Designing a three-helix minibinder against a terminase small subunit

The target is a terminase small subunit, the protein that helps many tailed viruses recognize their own DNA for packaging; the chain used here may be only one domain of it.
Target sequence: MNRKEEVLDICKALDVETLKLIDPLIDQLVFLEGKLNYLKTLPFIIVKPGDETKQKVTPAYKQYKDLSQSYLNALKVVNGALGIESETVESPLRQYMEQRLQKTND
The binder is an 84-residue minibinder that folds into three helices.
Starting binder sequence: SKQEKINENIVAMLKLIRDFKEVLKENEGKEEILEIGLEGFEIMAKSYLKHLSKEYKELLKKTAKKALGNGKYAKKAIEVFDQQ

Folding the sequences together gives this model.
């Protein structure tokens, strides 16, 4: 079973319409996972021979850092679609309604 | 990327549908509050749907119909999907 199929199996309780809607999100998530897993096999630091106090980050580290952020963003989006998190983030709709009701006091 | 933005709009629309469903349940019979809720739904839905494909809009419309029911405000909310 490939990685996309594993993610779809986790999502199997969702109806057909929702699965079709998030299919591109799942593709994005699986792609980023593959890139990050590969980058983790490369050196992130180069140490100058003879002087361990001189270190440089590698291009792989820089790409890993950037893609890690993209991966976390993709995870947040997928989890939002599944409804399993975002309980700590106030609904934009409810914020709009609260603001509209507060206008009567100004 | 453009695909990331599309994905964000799809999920934002799904969350909006869920939130409006709860607003309808919590405020049954409270017309003034429901009118404000519908106004917010329409504004946000138009923004999220603006750049989505016709196929995604149709899937989201079906999802909304299943979730929101057949009340007055649910029917008005569904009309937003028929506007481009």
């Amino acid at each position: 079973m490939n990685r996309k199929e594993e993610v779809l199996d986790i999502c199997k309780a969702l109806d057909v319409e929702t699965l079709k809607l998030i299919d591109p999100l799942i593709d994005q998530l699986v792609f980023l996972e593959g890139k990050l897993n590969y980058l983790k096999t490369l050196p992130f630091i180069i140490v100058k021979p003879g002087d361990e106090t001189k270190q440089k980050v590698t291009p792989a580290y820089k790409q890993y850092k950037d893609l890690s952020q993209s991966y976390l963003n993709a995870l947040k989006v997928v989890n939002g679609a599944l409804g399993i998190e975002s309980e700590t983030v106030e609904s934009p709709l409810r914020q709009y309604m609260e603001q509209r009701l507060q206008k009567t006091n100004d | 990327s453009k695909q990331e933005k599309i994905n964000e709009n799809i999920v934002a629309m799904l969350k909006l549908i869920r939130d409006f469903k709860e607003v309808l349940k919590e405020n049954e019979g409270k017309e003034e509050i429901l009118e404000i809720g519908l106004e917010g739904f329409e504004i946000m839905a138009k923004s999220y749907l603006k750049h989505l494909s016709k196929e995604y809009k149709e899937l989201l419309k079906k999802t909304a119909k299943k979730a929101l029911g057949n009340g007055k405000y649910a029917k008005k909310a569904i009309e937003v999907f028929d506007q481009q």

Every structure and every outcome below is computed, and no experiment has yet tested any of them.

The site is built mostly from three helical stretches of the target. The first runs from Glu17 to Gln28, the second from Ser70 to Leu82, and the third from Pro92 to Thr104. Its middle is greasy, with Leu21, Leu25, Val77, Leu93 and Met97, while charge sits around it: Asp15, Glu17 and Glu85 are acidic, Arg94 and Arg100 basic. In the starting model, binder helix 1 crosses all three stretches, with Asn7 on the target's Leu25 and Gln28, Ile10 on Leu21, Val11 on Val77, and Leu16 and Phe20 on Leu93. Helix 2 lies against the third stretch, and helix 3 covers the first, where binder Lys66 forms salt bridges with Asp15 and Glu17. Each step below is compared with the baseline, meaning the best design so far.

Step 1 makes two swaps, N9Q in helix 1 and M44F in helix 2. Predicted binding of this binder to the target, given N9Q and M44F, rises plainly, and both swaps enter the baseline. Residue 9 has no steady target contact before or after. Residue 44 rests on the target's Pro92, Leu93 and Tyr96 in either form, so the likeliest reason is that an aromatic ring suits this greasy, partly aromatic patch. Binder Arg18 also gains a hydrogen bond to the backbone of the target's Ala81.

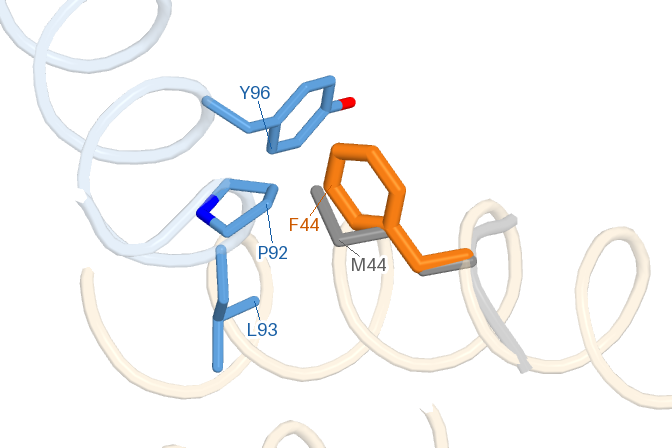
M44F in the binder, old side chain gray and new one orange, with the target's Pro92, Leu93 and Tyr96 in blue. The close-ups each come from a single predicted structure, whose polar contacts are dashed; a bond that most other predictions lack is treated as absent in the text.

Step 2 pairs I10K in helix 1 with G37A in helix 2. The pair likely disfavors complex formation, by a large margin, and the baseline is unchanged. Ile10 sits against the target's Leu21, and Lys10 loses that contact; a charged side chain is probably a poor replacement for a greasy one here. Ala37 settles against Met97, which Gly37 only grazed, so the glycine swap shows no obvious harm of its own.

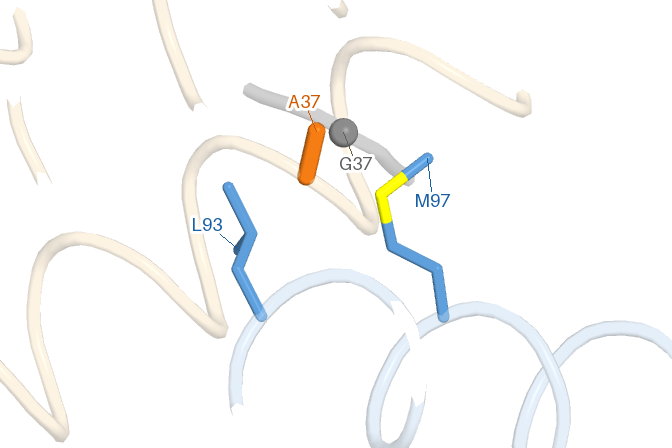
G37A in the binder, beside the target's Leu93 and Met97.

Step 3 tries I10K again, now with I43E in helix 2. This variant is likely to bind the target far less avidly than the running best, so neither swap is kept. Lys10 again has no steady contact with Leu21, and Glu43 keeps only a trace of the contact Ile43 had with the target's Tyr96. Two greasy side chains become charged, which probably costs packing. Nearby, binder Asn7 trades Leu25 and Gln28 for Val77, and Val11 loses Ala81. Lys15 gains a salt bridge with the target's Glu87, evidently too little to compensate.

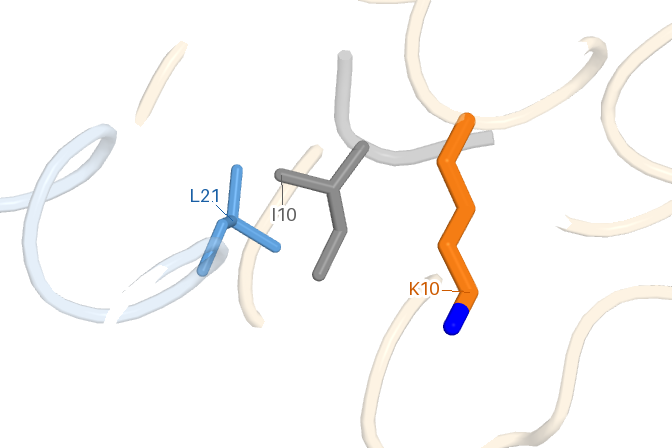
I10K in the binder, beside the target's Leu21.

Step 4 changes two neighbors in helix 3, Y56L and L59A. Predicted binding of this binder to the target, given both swaps, drops steeply, and the baseline stands. Leu59 packs against the target's Glu17, Lys20 and Leu21, and Ala59 reaches none of them, probably because it is too short. The whole pose shifts: Leu56 now meets the target's Ile45 instead of Leu21, and binder Asn7 and Val11 move onto the target's Phe44. The model cannot say which swap causes the shift.

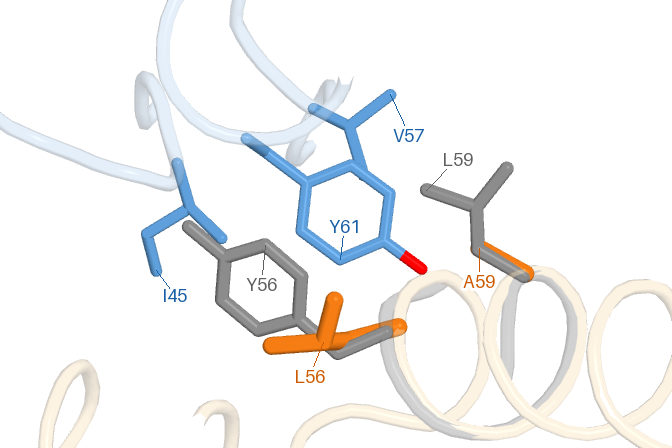
Y56L and L59A, with the old binder laid onto the new pose, near the target's Ile45, Val57 and Tyr61.

Step 5 brings E22D in helix 1 and Y56D in helix 3. The two together likely favor complex formation, by a plain margin, and both are carried forward. Residue 22 lies near the target's Arg94 and stays acidic, with only slight contact either way. Asp56 still touches Leu21, as Tyr56 did. Elsewhere, binder Leu14 gains the target's Thr18 while Ile36 loses Tyr96. These contacts do not explain the gain, and the two swaps are not separated.

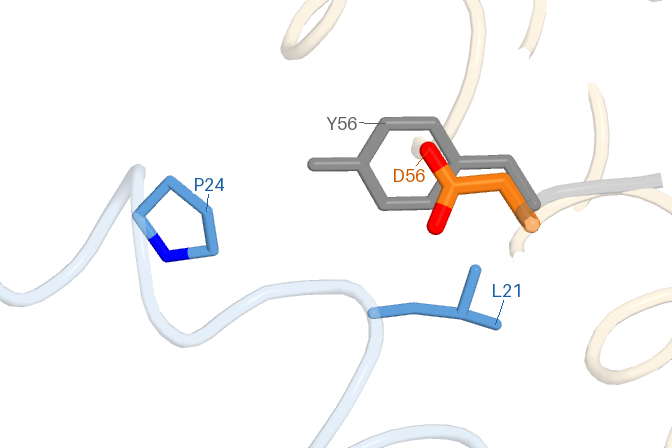
Y56D in the binder, beside the target's Leu21 and Pro24.

Step 6 puts two swaps into helix 1, E8T and E26W. The E8T, E26W variant is likely to bind the target far less avidly than the running best, and the baseline stays put. Residue 8 has slight contact with the target's Val77 in both forms. Glu26 makes a salt bridge with the target's Arg94, and Trp26, having no charge, cannot. Arg18 of the binder also loses its hydrogen bonds to the backbone of Gly80 and Ala81.

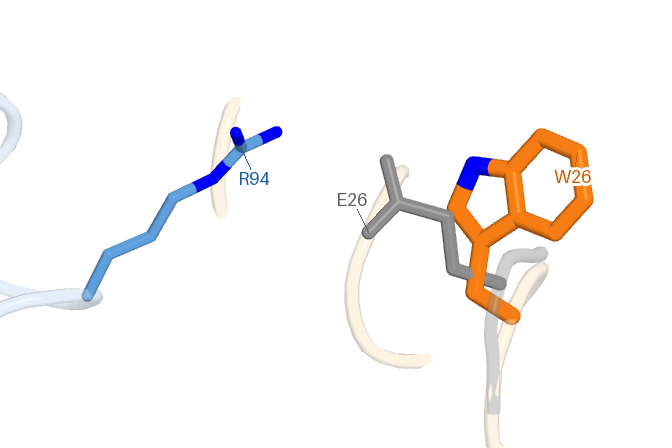
E26W in the binder, beside the target's Arg94.

Step 7 introduces two arginines, N7R in helix 1 and E39R in helix 2. Predicted binding of this binder to the target, given N7R and E39R, falls sharply, and neither is adopted. Arg7 keeps the contacts Asn7 had, on the target's Leu25 and Gln28. Glu39 hydrogen bonds to the target's Tyr96 and pairs with Arg100; Arg39 still packs on Tyr96 but loses both polar links. Like charges facing each other at Arg100 are a plausible cause. Binder Glu4 also loses its hydrogen bond to Gln28.

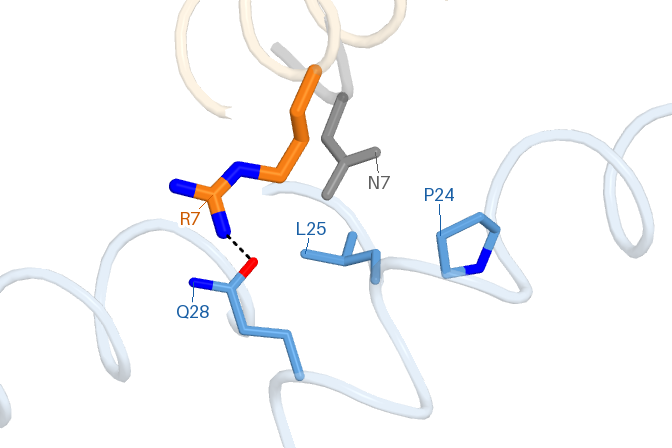
N7R in the binder, beside the target's Pro24, Leu25 and Gln28.

Step 8 tests two mild swaps, D22N in helix 1 and E32D in helix 2. Together they likely leave complex formation unaffected, and the baseline is kept. Residue 22 remains at the fringe of the target's Arg94 with or without its charge. Glu32 had only a glancing contact with Thr104, and Asp32 has none. Side chains with so little contact probably have little to lose.

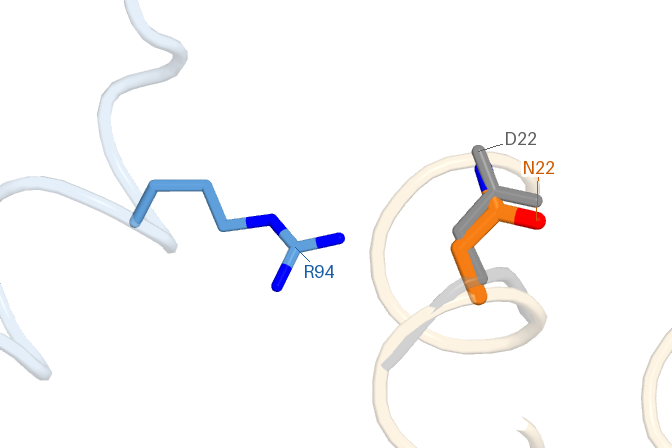
D22N in the binder, beside the target's Arg94.

Step 9 combines N7K in helix 1 with L60W in helix 3. This variant is likely to bind the target much less avidly than the running best, so both swaps are dropped. The model no longer settles on one way of docking, so the new contacts cannot be read. In the baseline, Asn7 bonds to the target's Gln28 and packs on Leu25, while Leu60 sits on Leu21. Trp60 is much larger than leucine and may not fit, but Lys7 could equally be to blame.

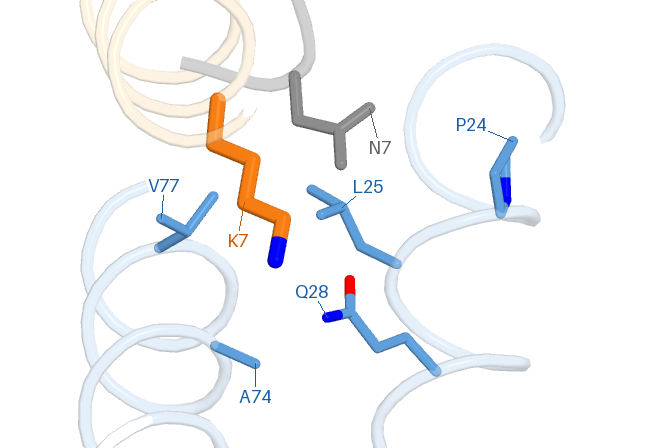
N7K in the binder, near the target's Pro24, Leu25, Gln28, Ala74 and Val77.

Step 10 makes G40L in helix 2 and D56T in helix 3. Predicted binding of this binder to the target, given G40L and D56T, drops by a large margin, and the baseline holds. Again no reliable docked arrangement emerges. Gly40 passes close to the target's Leu93 and Tyr96, where a leucine side chain probably needs room that is not there. Thr56 gives up the charge of Asp56, and its share of the loss is unknown.

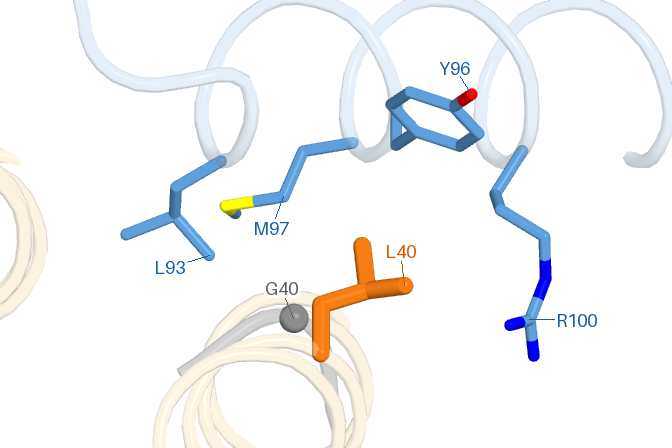
G40L in the binder, near the target's Leu93, Tyr96, Met97 and Arg100.

Step 11 adds two aromatics, I33W in helix 2 and K66Y in helix 3. The pair likely disfavors complex formation, strongly, and is not carried on. The docking is too uncertain to read. Before the change, Ile33 makes slight contact with the target's Met97 and Leu101, and Lys66 forms salt bridges with Asp15 and Glu17. Tyr66 has no positive charge to offer those two acids, a likely part of the loss.

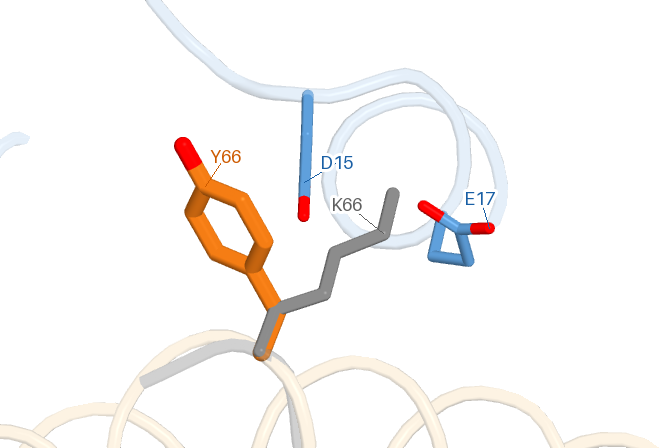
K66Y, with the variant laid onto the earlier design's pose, beside the target's Asp15 and Glu17.

Step 12 sets Q3I in helix 1 beside F44M in helix 2, the latter restoring the starting residue. The Q3I, F44M variant is likely to bind the target far less avidly than the running best, and Phe44 remains in the baseline. Met44 touches the same Pro92, Leu93 and Tyr96, so the lost aromatic ring is a reasonable suspect, in line with step 1. Yet Ile3 loses its slight contact with the target's Pro24, and binder Glu4 and Asn7 both lose their hydrogen bonds to Gln28, so the blame may be shared.

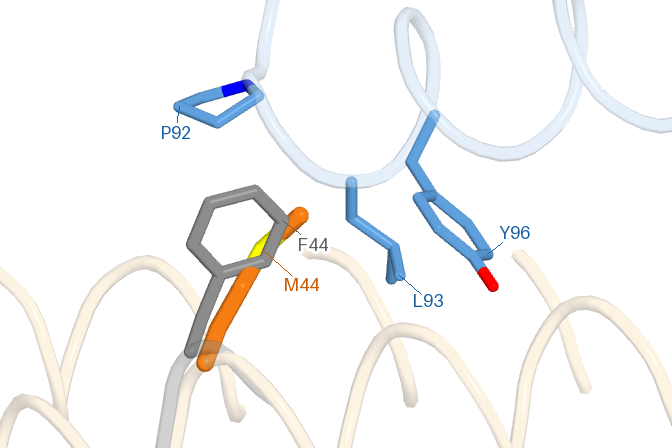
F44M in the binder, beside the target's Pro92, Leu93 and Tyr96.

Step 13 joins I36T in helix 2 with K66F in helix 3. Predicted binding of this binder to the target, given I36T and K66F, falls heavily, and the baseline does not move. The model finds no trustworthy pose. Ile36 had packed on the target's Met97, Arg100 and Leu101, and Thr36 is more polar. Phe66, like Tyr66 before it, cannot pair with Asp15 and Glu17. Either change could plausibly hurt.

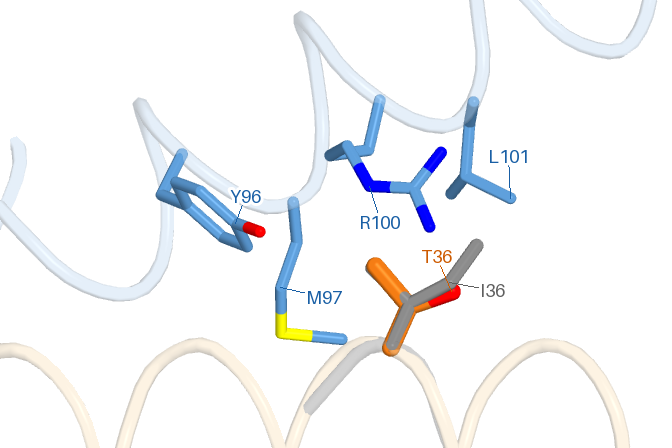
I36T, with the variant laid onto the earlier design's pose, near the target's Tyr96, Met97, Arg100 and Leu101.

Step 14 places N7V and L14W in helix 1. Together they likely disfavor complex formation, by a wide margin, and neither is retained. Trp14 actually gains contacts, reaching the target's Thr18, Leu21, Ile22 and Ala81. Val7 packs on Leu25 and Val77 but loses the hydrogen bond to Gln28, which its greasy side chain cannot make. Binder Glu4 loses Gln28 too, Val11 loses Ala81, and Arg18 loses its bond to the backbone of Gly80. More contact at one residue does not guarantee a better interface.

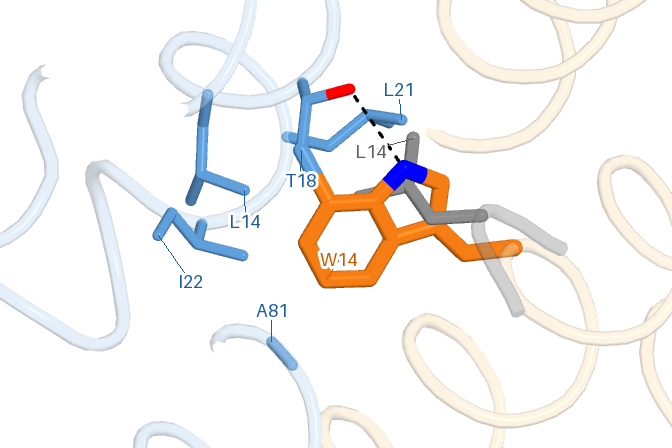
L14W in the binder, near the target's Leu14, Thr18, Leu21, Ile22 and Ala81.

Step 15 pairs E32S in helix 2 with T63Y in helix 3. The E32S, T63Y variant is likely to bind the target less avidly than the running best, and the baseline is untouched. Residue 32 loses only its marginal contact with the target's Thr104. Thr63 lies lightly along Asp15, Glu17, Thr18 and Leu21, whereas Tyr63 packs on Asp15 alone, and binder Leu14 lets go of Thr18. The bulk of tyrosine may disturb this edge.

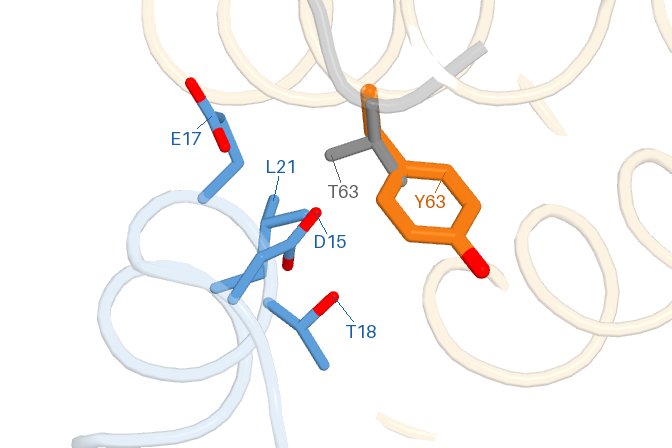
T63Y in the binder, near the target's Asp15, Glu17, Thr18 and Leu21.

Step 16 makes R18F in helix 1 and E39K in helix 2. Predicted binding of this binder to the target, given R18F and E39K, drops far below the baseline, which stays in place. No dependable pose comes out. Arg18 had bonded to the backbone of the target's Gly80 and Ala81, which a phenylalanine side chain cannot do. Lys39, like Arg39 earlier, puts a positive charge opposite Arg100.

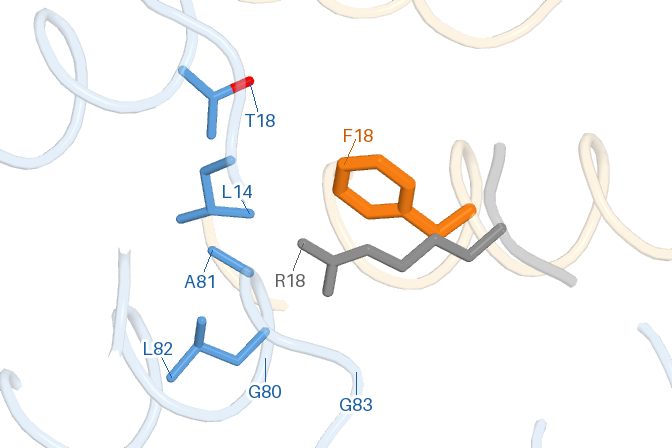
R18F in the binder, near the target's Leu14, Thr18, Gly80, Ala81, Leu82 and Gly83.

Step 17 brings back I10K in helix 1, this time with T63I in helix 3. The pair likely favors complex formation, by a plain margin, and both swaps join the baseline. Lys10 now packs on the target's Leu21 and hydrogen bonds to its backbone, contacts it lacked in steps 2 and 3. Since then Tyr56, another neighbor of Leu21, has become Asp56, and an acid there may suit a lysine better, though the contacts do not prove it. Ile63 packs on Glu17 and Thr18 more firmly than Thr63 did, and binder Leu14 gains Ala81.

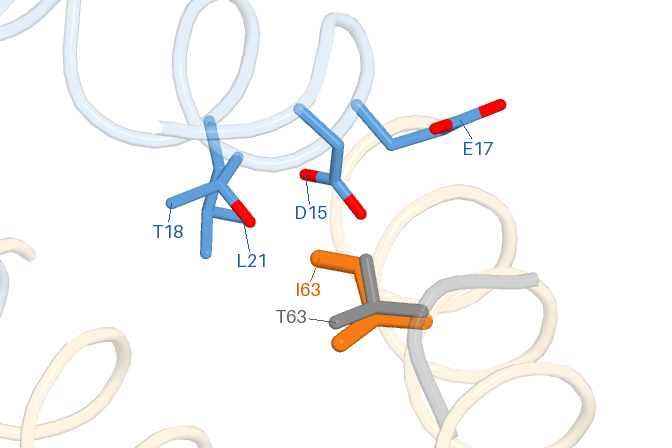
T63I in the binder, near the target's Asp15, Glu17, Thr18 and Leu21.

Step 18 alters helix 1 twice, with E4S and K15Y. This variant is likely to bind the target less avidly than the running best, so the baseline keeps Glu4 and Lys15. Ser4 is left with slight contact where Glu4 had a hydrogen bond to the target's Gln28. Tyr15 still packs on Gly80 but, uncharged, loses the salt bridge with Glu85. Arg18 also loses its bonds to the backbone of Gly80 and Ala81.

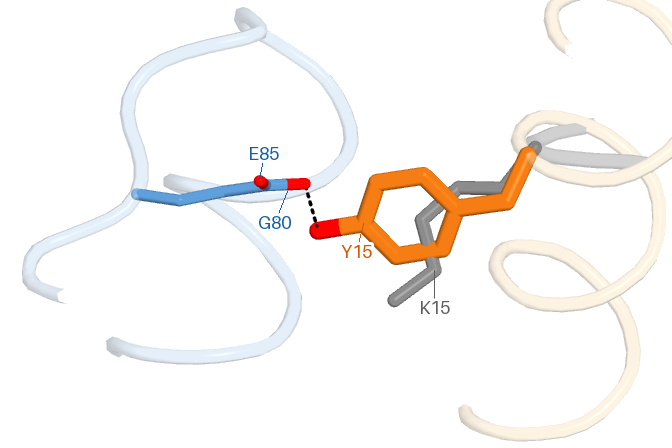
K15Y in the binder, beside the target's Gly80 and Glu85.

Step 19 trims and fills helix 2 with I36V and G37A. Predicted binding of this binder to the target, given I36V and G37A, stays level, and the baseline is retained. Val36 keeps the target's Met97, Arg100 and Leu101 and adds Tyr96, while Ala37 packs on Met97. Both swaps are small and stay greasy, which probably explains how easily they are accommodated.

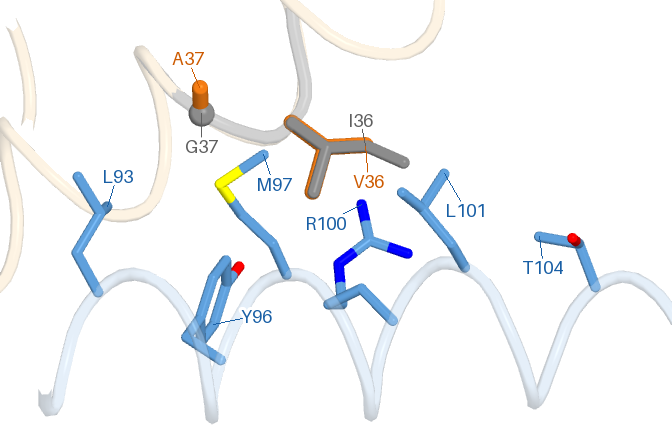
I36V and G37A in the binder, near the target's Leu93, Tyr96, Met97, Arg100, Leu101 and Thr104.

The overall best is therefore the design from step 17, carrying N9Q, I10K, E22D, M44F, Y56D and T63I. It is predicted to bind far better than the start.
Final binder sequence: SKQEKINEQKVAMLKLIRDFKDVLKENEGKEEILEIGLEGFEIFAKSYLKHLSKEDKELLKKIAKKALGNGKYAKKAIEVFDQQ

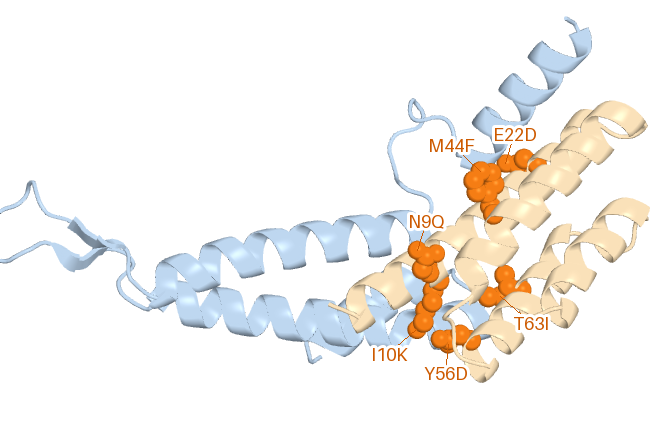
The whole final complex, target pale blue and binder pale orange, with the side chains that differ from the start shown as orange spheres.

What does this target want from a binder? The predictions favor a greasy core ringed by well-placed polar and charged side chains. Against the target's Pro92, Leu93 and Tyr96, they favor an aromatic at position 44: Phe gains and Met loses, though each time with a companion swap. Position 36 wants a greasy side chain; Val serves about as well as Ile, while Thr appears in a failed pair. Leu59 is best kept large enough to cover Glu17, Lys20 and Leu21.

Charge should answer charge. Glu39 faces Arg100, and both positive replacements fare far worse. Glu26 pairs with Arg94, Lys15 with Glu85, and Lys66 with Asp15 and Glu17, where two aromatics fail in turn. Asn7 and Glu4 hold Gln28, and every swap tried at either sits in a losing pair. Arg18 is worth keeping for its bonds to the backbone of Gly80 and Ala81.

Around Leu21, context matters. Lys10 fails twice beside Tyr56 and succeeds once Asp56 is in place, but T63I arrives in the same step, so its value there is not isolated. At position 63, a compact greasy Ile looks better than a bulky Tyr. Large side chains at positions 14, 33, 40 and 60 are best avoided, since each was part of a steep predicted loss. Positions 22, 32 and 37 look more forgiving of small changes, and are sensible places to adjust other properties of the binder.